The surface that this nanobody (VHH) covered on its target, a DUF5655 domain-containing protein from an unclassified Cenarchaeum, consisted mostly of strands and loops, with a small contribution from a helix. Methionines, valines and a tryptophan supplied nonpolar surface, while serines, charged side chains and exposed backbone offered polar partners. Every structure and binding effect described here came from computation, not measurement.

Target sequence: MNSFELFRSRCDSKAQVHIDRTRRFCLSLGDSVVESVRAHRIVYGKGMTMRWFVDVCPGEDSTTIKIQQGRRDEPLIVVIPYKDDISAVFPQIKTAYCTLH

Starting binder sequence: EVQLVESGGGVVQPGGSLRLSCAASGSTSSIDVMEWYRQAAGIERELIATITFDGFPSYVDSVKGRFTISRDNSENTMYLQMNSLRAEDTGLYYCAAKVFGGLGDKEYWGQGTLVTVSS

Backbone model:
């Protein structure tokens, strides 16, 4: 069982919907996307040096998404309740990915 | 704050093997990515391998199949197993660690360990 599958197995079914959809979207952005699974969050980055663009943290009632704004700025923080569609944040994730060069 | 100390460098014949270590201390649970770089005389330091917190490795083409990066989070140590060594692998090898954070990313470097491949 790989690191994502282990992380996913600790999540309830509502959180699983959010992280599955976000993972599929992030990996679809390009061949250079790298996934790094931590104890309580999953980080996606670009290239070998993993210039991160999104941090995905499922919580009890919501998923907290942190999105890189570049230039040493604080990340954008978006909290998505499990009743809401996580895809609402995907355009902002794509912008962060495309801005990293 | 993270401190990195490399070890395991030495002199080896072509075709030989060496295992480099990078021991991390300080705020090690915050390290997101660890990297190996090498620097030959008169050349810029080049990235050769990376590894994520959960152990996903990446390599440049010149070392693929010969080098293996690994990470032991319980010992806070990263390794580079170098097999089938060639003269062109000679150089000073550095480890680096990246910490992603709220006030921006941080980058930490070791002092390097020398690898000499000579017949």
């Amino acid at each position: 069982m790989n690191s994502f599958e282990l992380f996913r197995s600790r999540c309830d079914s509502k959180a699983q919907v959010h992280i599955d959809r976000t993972r599929r979207f992030c990996l679809s952005l390009g061949d250079s996307v790298v996934e790094s699974v931590r104890a309580h969050r999953i980080v996606y980055g670009k290239g070998m040096t993993m210039r991160w663009f999104v941090d995905v943290c499922p919580g009890e009632d919501s998923t907290t998404i942190k999105i890189q704004q570049g230039r040493r700025d604080e990340p954008l923080i978006v909290v998505i309740p499990y009743k809401d569609d996580i895809s609402a944040v995907f355009p902002q994730i794509k912008t962060a990915y495309c801005t990293l060069h | 704050e993270v401190q990195l100390v490399e070890s395991g460098g030495g002199v080896v014949q072509p075709g030989g093997s060496l295992r480099l270590s990078c021991a991390a201390s300080g705020s090690t649970s915050s390290i997101d990515v660890m990297e190996w770089y090498r620097q030959a005389a008169g050349i810029e330091r080049e990235l050769i391998a990376t590894i994520t917190f959960d152990g996903f490795p990446s390599y440049v083409d010149s070392v693929k199949g010969r080098f293996t990066i690994s990470r032991d989070n319980s010992e806070n140590t990263m390794y580079l197993q170098m097999n089938s060594l060639r003269a062109e692998d000679t150089g000073l090898y550095y480890c680096a660690a990246k910490v992603f954070g709220g006030l921006g990313d941080k980058e930490y470097w070791g002092q390097g360990t020398l690898v000499t491949v000579s017949s």

Residues are numbered sequentially along each chain, not by an antibody scheme, and CDR1 to CDR3 are the binder's three variable loops. Each trial was compared with the parent sequence, meaning the best design up to that point.

Trial 1 made the CDR2 swap T52D, under which predicted affinity went down sharply. The binder's Thr52 had rested against target Ser36, whereas the variant could not be placed reliably on the target. Aspartate lacks threonine's methyl group and carries a charge, which was probably costly to shield from water.

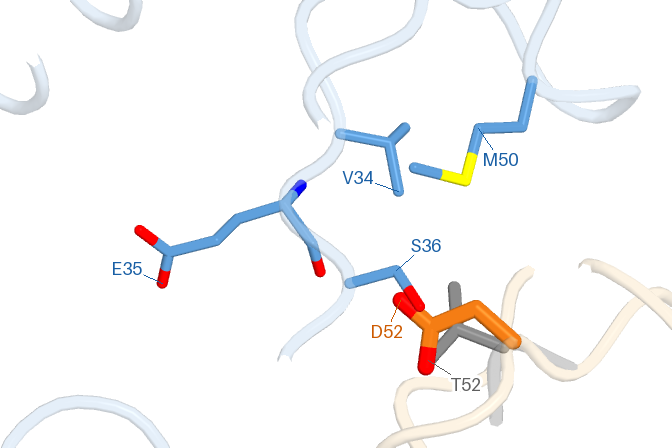
T52D is overlaid on the parent's pose, with the old side chain in gray, the new one in orange, and target Val34, Glu35, Ser36 and Met50 in blue. Each close-up shows one of several predicted models, with close polar atoms joined by dashes; the text counts only contacts that most of the models share.

Trial 2 moved to CDR3 with G102L. With the parent sequence as the baseline, the swap greatly lowered predicted affinity. The binder's Gly102 had only grazed target Glu74 and Pro75, and no trustworthy complex emerged with leucine. Glycine allows backbone angles that other residues resist, so the loop may have depended on that freedom.

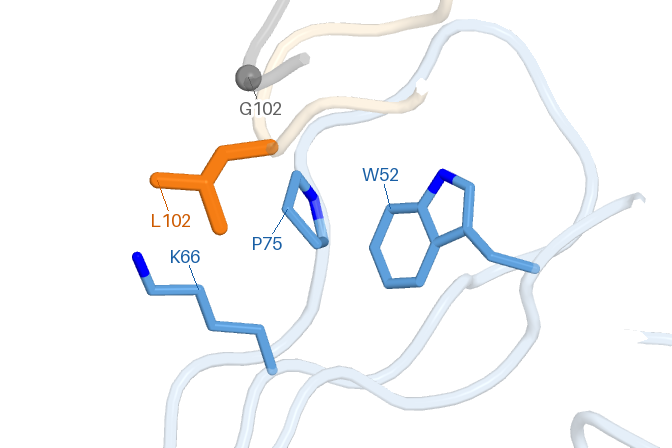
G102L is shown with target Trp52, Lys66 and Pro75.

In trial 3, the D54Y variant was predicted to perform far worse against the target than the parent sequence. Asp54 in CDR2 had hydrogen-bonded to target Ser3 and the backbone of Val37, while nestling against both and against Ser36. Tyrosine left the binding geometry unresolved. Its long, bulky side chain probably could not reproduce the bonds of a compact carboxylate.

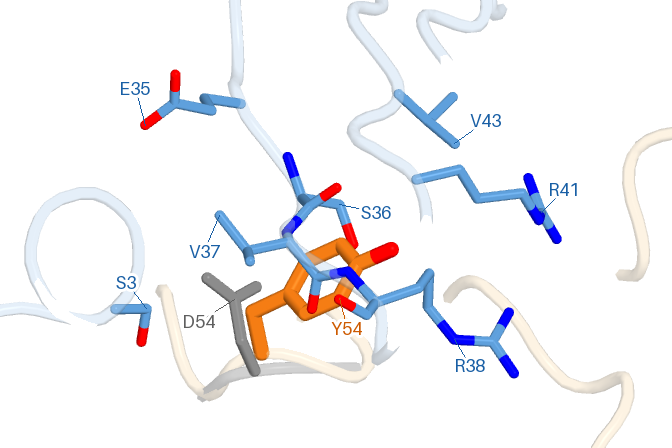
D54Y is overlaid on the parent's pose near target Ser3, Ser36, Val37 and Arg38.

Trial 4 tested G102I, and the computed binding call was a large loss. The glancing contact of binder Gly102 with target Glu74 and Pro75 gave way to an uncertain placement. Isoleucine branches close to the backbone and leucine farther out, so their shared result suggested a problem with bulk or lost flexibility, whatever the branching.

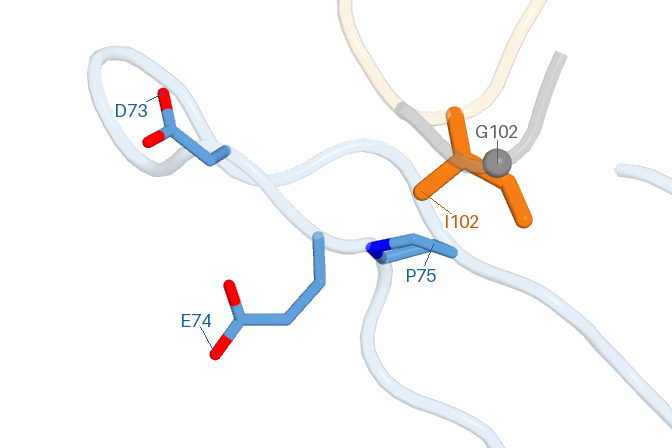
G102I is shown beside target Asp73, Glu74 and Pro75.

Under T50L, in trial 5, modelled affinity fell steeply. Thr50 in CDR2 had both leaned on target Met48 and hydrogen-bonded to its backbone. Leucine might seem a natural partner for methionine, but it has no hydroxyl, and the variant yielded no dependable bound structure. The lost bond, the added size or both could have been responsible.

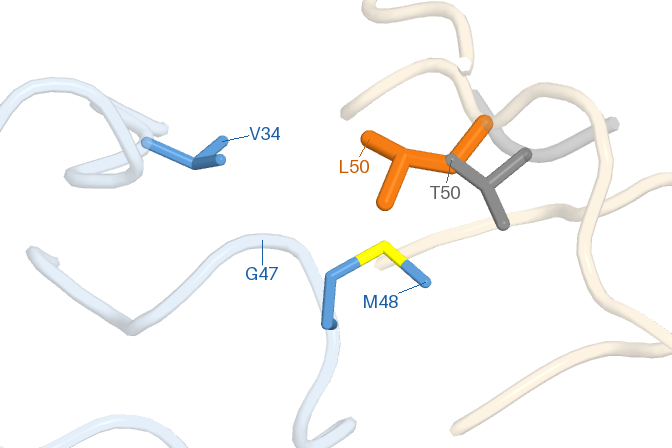
T50L is shown with target Val34, Gly47 and Met48.

Trial 6 introduced T52Y, which lowered predicted affinity far below that of the parent sequence. Binder Thr52 had fitted against target Ser36, but no convincing fit was found for the tyrosine variant. The ring may have crowded this spot. Taken with T52D, the result pointed to a preference for a small, uncharged residue.

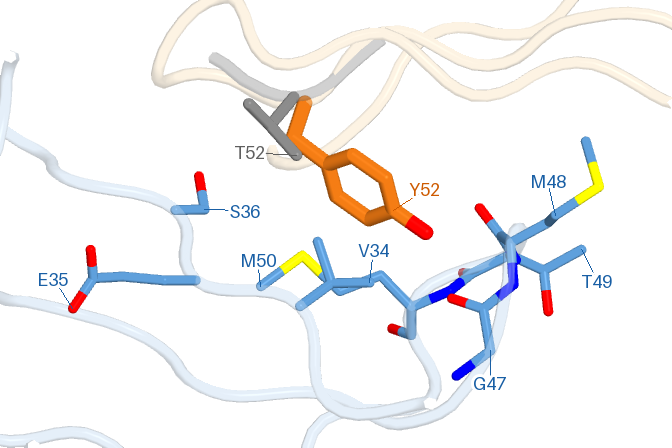
T52Y is overlaid on the parent's pose among target Val34, Ser36, Met48 and Met50.

Trial 7 paired F53I with S58F in CDR2, and the variant performed far worse than the parent sequence in the prediction. Binder Phe53 had lain against target Arg38, and binder Ser58 against target Met48. One swap removed an aromatic face and the other added a rigid ring. Without a reliable structure or a test of either swap alone, neither could be blamed.

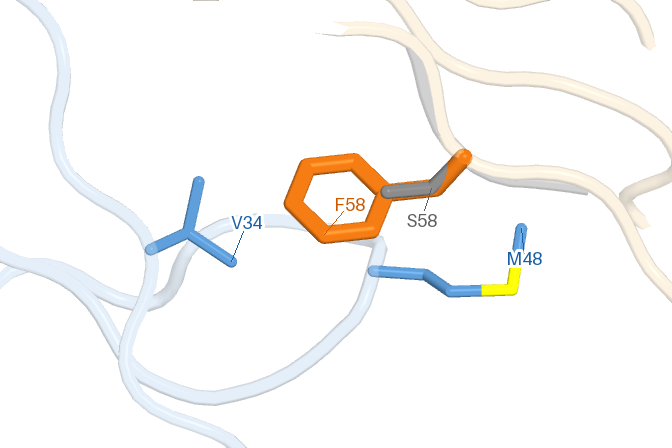
S58F is overlaid on the parent's pose beside target Val34 and Met48.

For S30Y, in trial 8, the predicted binding call was a heavy loss. Ser30 in CDR1 had merely brushed target Arg38, and the variant's position on the target was uncertain. So slight a contact did not explain so large an effect.

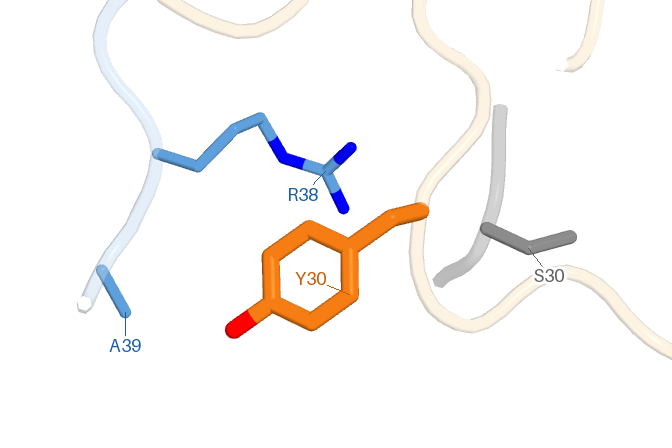
S30Y is overlaid on the parent's pose near target Arg38 and Ala39.

Under F53Y, in trial 9, predicted affinity went up. Binder Tyr53 lay against target Arg38, just as phenylalanine had. The swap preserved the aromatic ring, which generally suits arginine's flat, positively charged end. The added hydroxyl may have suited the polar surroundings, although no new contact accounted for the gain. F53Y was carried forward into the parent sequence.

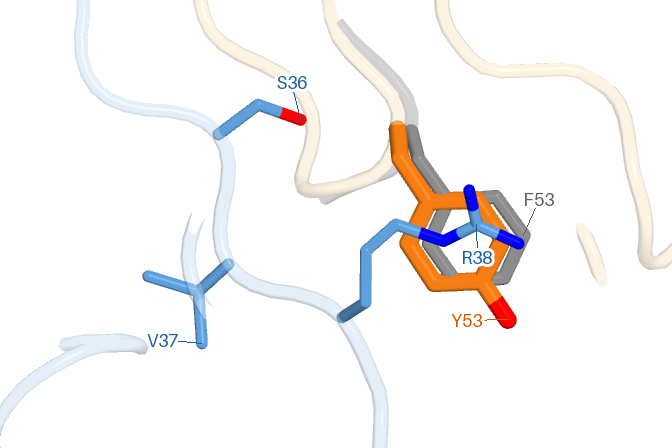
F53Y is shown with target Ser36, Val37 and Arg38.

With the updated parent sequence as the baseline, D54F in trial 10 sharply lowered expected affinity. Binder Asp54 had hydrogen-bonded to target Ser3 and the Val37 backbone, which a phenylalanine side chain cannot do, and no credible complex was obtained. As with tyrosine, a large ring appeared to be a poor match for this polar site.

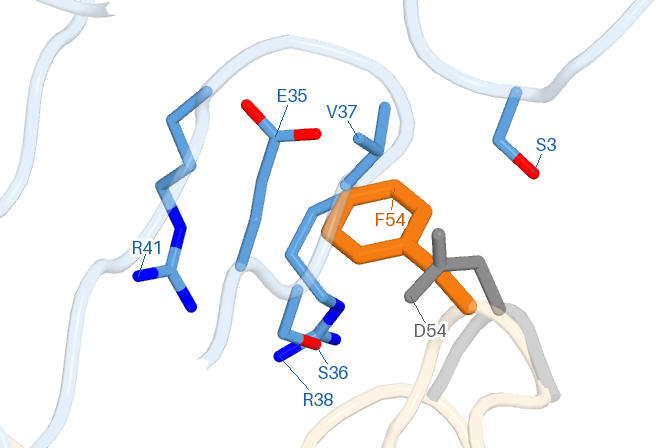
D54F is overlaid on the parent's pose near target Ser3, Ser36, Val37 and Arg38.

Trial 11 combined G104S and D105E in CDR3, and the variant was predicted to perform on par with the parent sequence. Binder Gly104 had shared a backbone-to-backbone hydrogen bond with target Arg71, which serine only skimmed. Binder Asp105 had hydrogen-bonded to target Trp52, whereas the longer glutamate made only faint contact with Trp52, Gln68 and Arg71. Elsewhere, binder Lys98 gained a hydrogen bond to the backbone of target Thr49, perhaps offsetting those losses. Neither swap was kept.

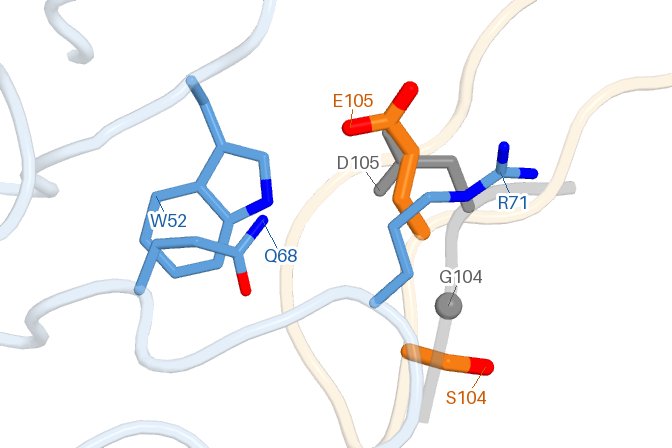
G104S and D105E are shown with target Trp52, Gln68 and Arg71.

Trial 12 joined Y53Q with D54Q, and the computed binding call was a large loss. Binder Tyr53 had covered target Arg38, while binder Asp54 had bonded to target Ser3 and Val37. The variant had no well-defined placement. Glutamine can form hydrogen bonds, but it offers neither tyrosine's ring nor aspartate's charge and short reach. Either difference might have mattered.

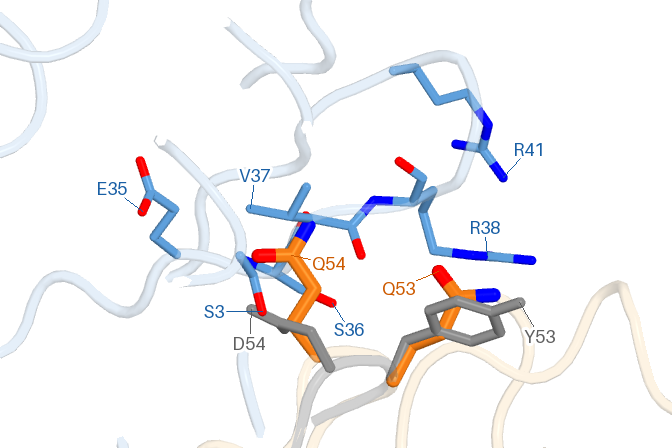
Y53Q and D54Q are overlaid on the parent's pose near target Ser3, Ser36, Val37 and Arg38.

Under S30W, in trial 13, modelled affinity dropped a long way. The light touch of binder Ser30 on target Arg38 again offered little explanation, and the variant's complex was too uncertain to interpret. Since tyrosine had fared similarly, this part of CDR1 seemed intolerant of large aromatic residues.

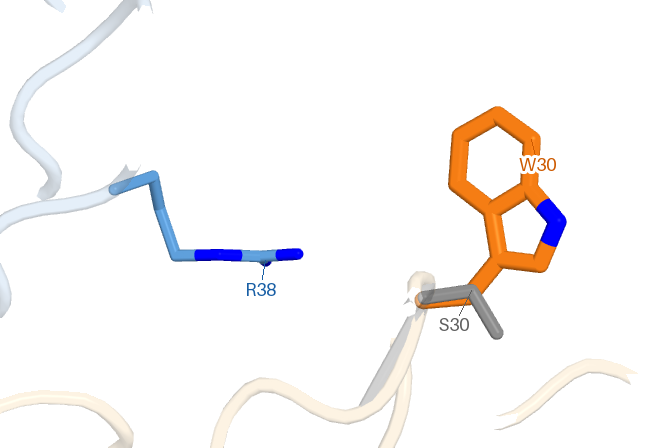
S30W is overlaid on the parent's pose beside target Arg38.

Trial 14 made the swap Y59K, which greatly lowered predicted affinity relative to the parent sequence. Tyr59 in CDR2 had scarcely reached target Met48, and the lysine variant could not be positioned with confidence. The contacts did not account for the result, although the ring may have supported the binder's own structure.

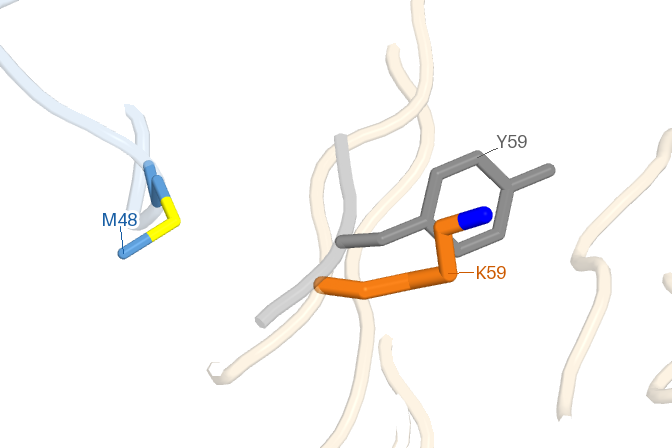
Y59K is shown with target Met48.

In trial 15, the S58M variant was predicted to perform far better than the parent sequence. Binder Ser58 had contacted target Met48, while methionine lay against both Met48 and Val34. Its long, flexible, nonpolar side chain plausibly bridged the two and buried more hydrophobic surface. Binder Thr50 lost its packing against target Met48, apparently an affordable cost. S58M joined F53Y in the parent sequence.

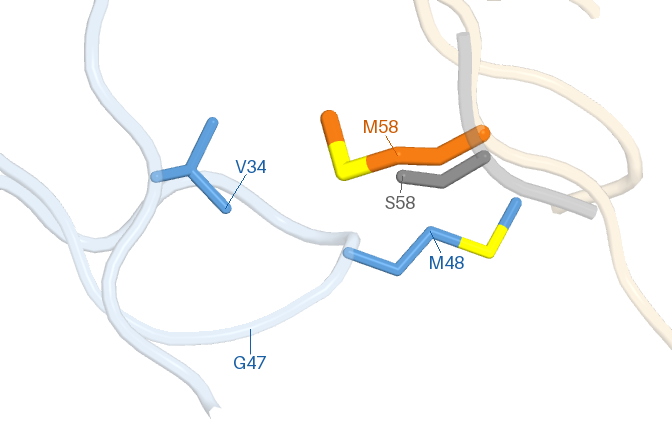
S58M is shown with target Val34, Gly47 and Met48.

Trial 16 combined G101S and L103P in CDR3, and the predicted binding call was a gain. Binder Gly101 had lightly touched target Trp52 and Lys66, whereas serine made no consistent contact. Binder Leu103 had rested on target Asp73, and proline reached both Asp73 and Arg72. Proline restricts the backbone and may have steadied the loop against the target, but neither swap was tested alone, so the credit belonged to the pair. Both were carried forward.

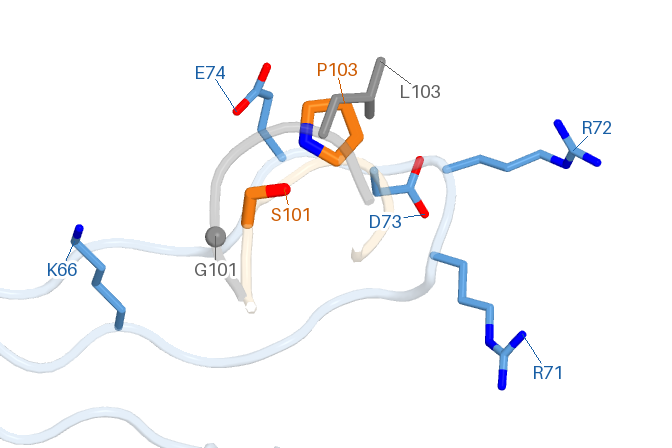
G101S and L103P are shown with target Lys66, Arg71, Arg72, Asp73 and Glu74.

The best design overall carried F53Y, S58M, G101S and L103P. It was predicted to bind far better than the starting sequence, and its interface was modelled with confidence.

Final binder sequence: EVQLVESGGGVVQPGGSLRLSCAASGSTSSIDVMEWYRQAAGIERELIATITYDGFPMYVDSVKGRFTISRDNSENTMYLQMNSLRAEDTGLYYCAAKVFSGPGDKEYWGQGTLVTVSS

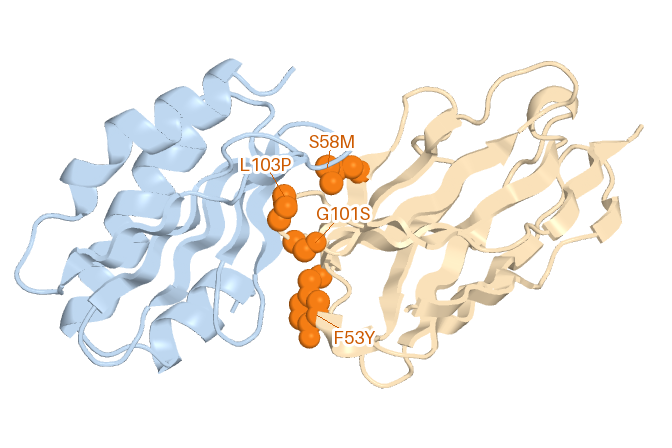
The whole final complex is shown with the target in pale blue, the binder in pale orange, and the side chains that differ from the start as orange spheres.

Taken together, the predictions favored a binder that met the target's polar groups with compact polar side chains. In CDR2, these were Thr50 at the backbone of target Met48, Thr52 against target Ser36, and Asp54 at target Ser3 and the Val37 backbone. The target's arginines were matched by charge and an aromatic face: binder Asp32 formed salt bridges with Arg38 and Arg41, and tyrosine was preferred to phenylalanine at binder position 53, against Arg38.

For the target's nonpolar surface, the predictions favored methionine at binder position 58, spanning target Val34 and Met48. Binder Leu47 and Val60, both in the framework, also covered target Met48. Binder Val33 and Phe100 covered target Met50, with the phenylalanine also reaching target Val43 and Trp52. These four binder residues, like Asp32, were never varied, so their roles rested on modelled contacts alone. In CDR3, the favored arrangement kept Gly102 between Ser101 and Pro103, with Gly104 and Asp105 bonding to target Arg71 and Trp52, although a serine and glutamate pair served about as well at those last two positions.

The predictions argued against leucine at binder position 50, aspartate or tyrosine at 52, aromatic rings at 30 or 54, lysine at 59, and bulky aliphatic residues at 102. Positions 30, 59 and 102 hardly touched the target, so sparse contact was a poor guide to whether a residue could safely be swapped.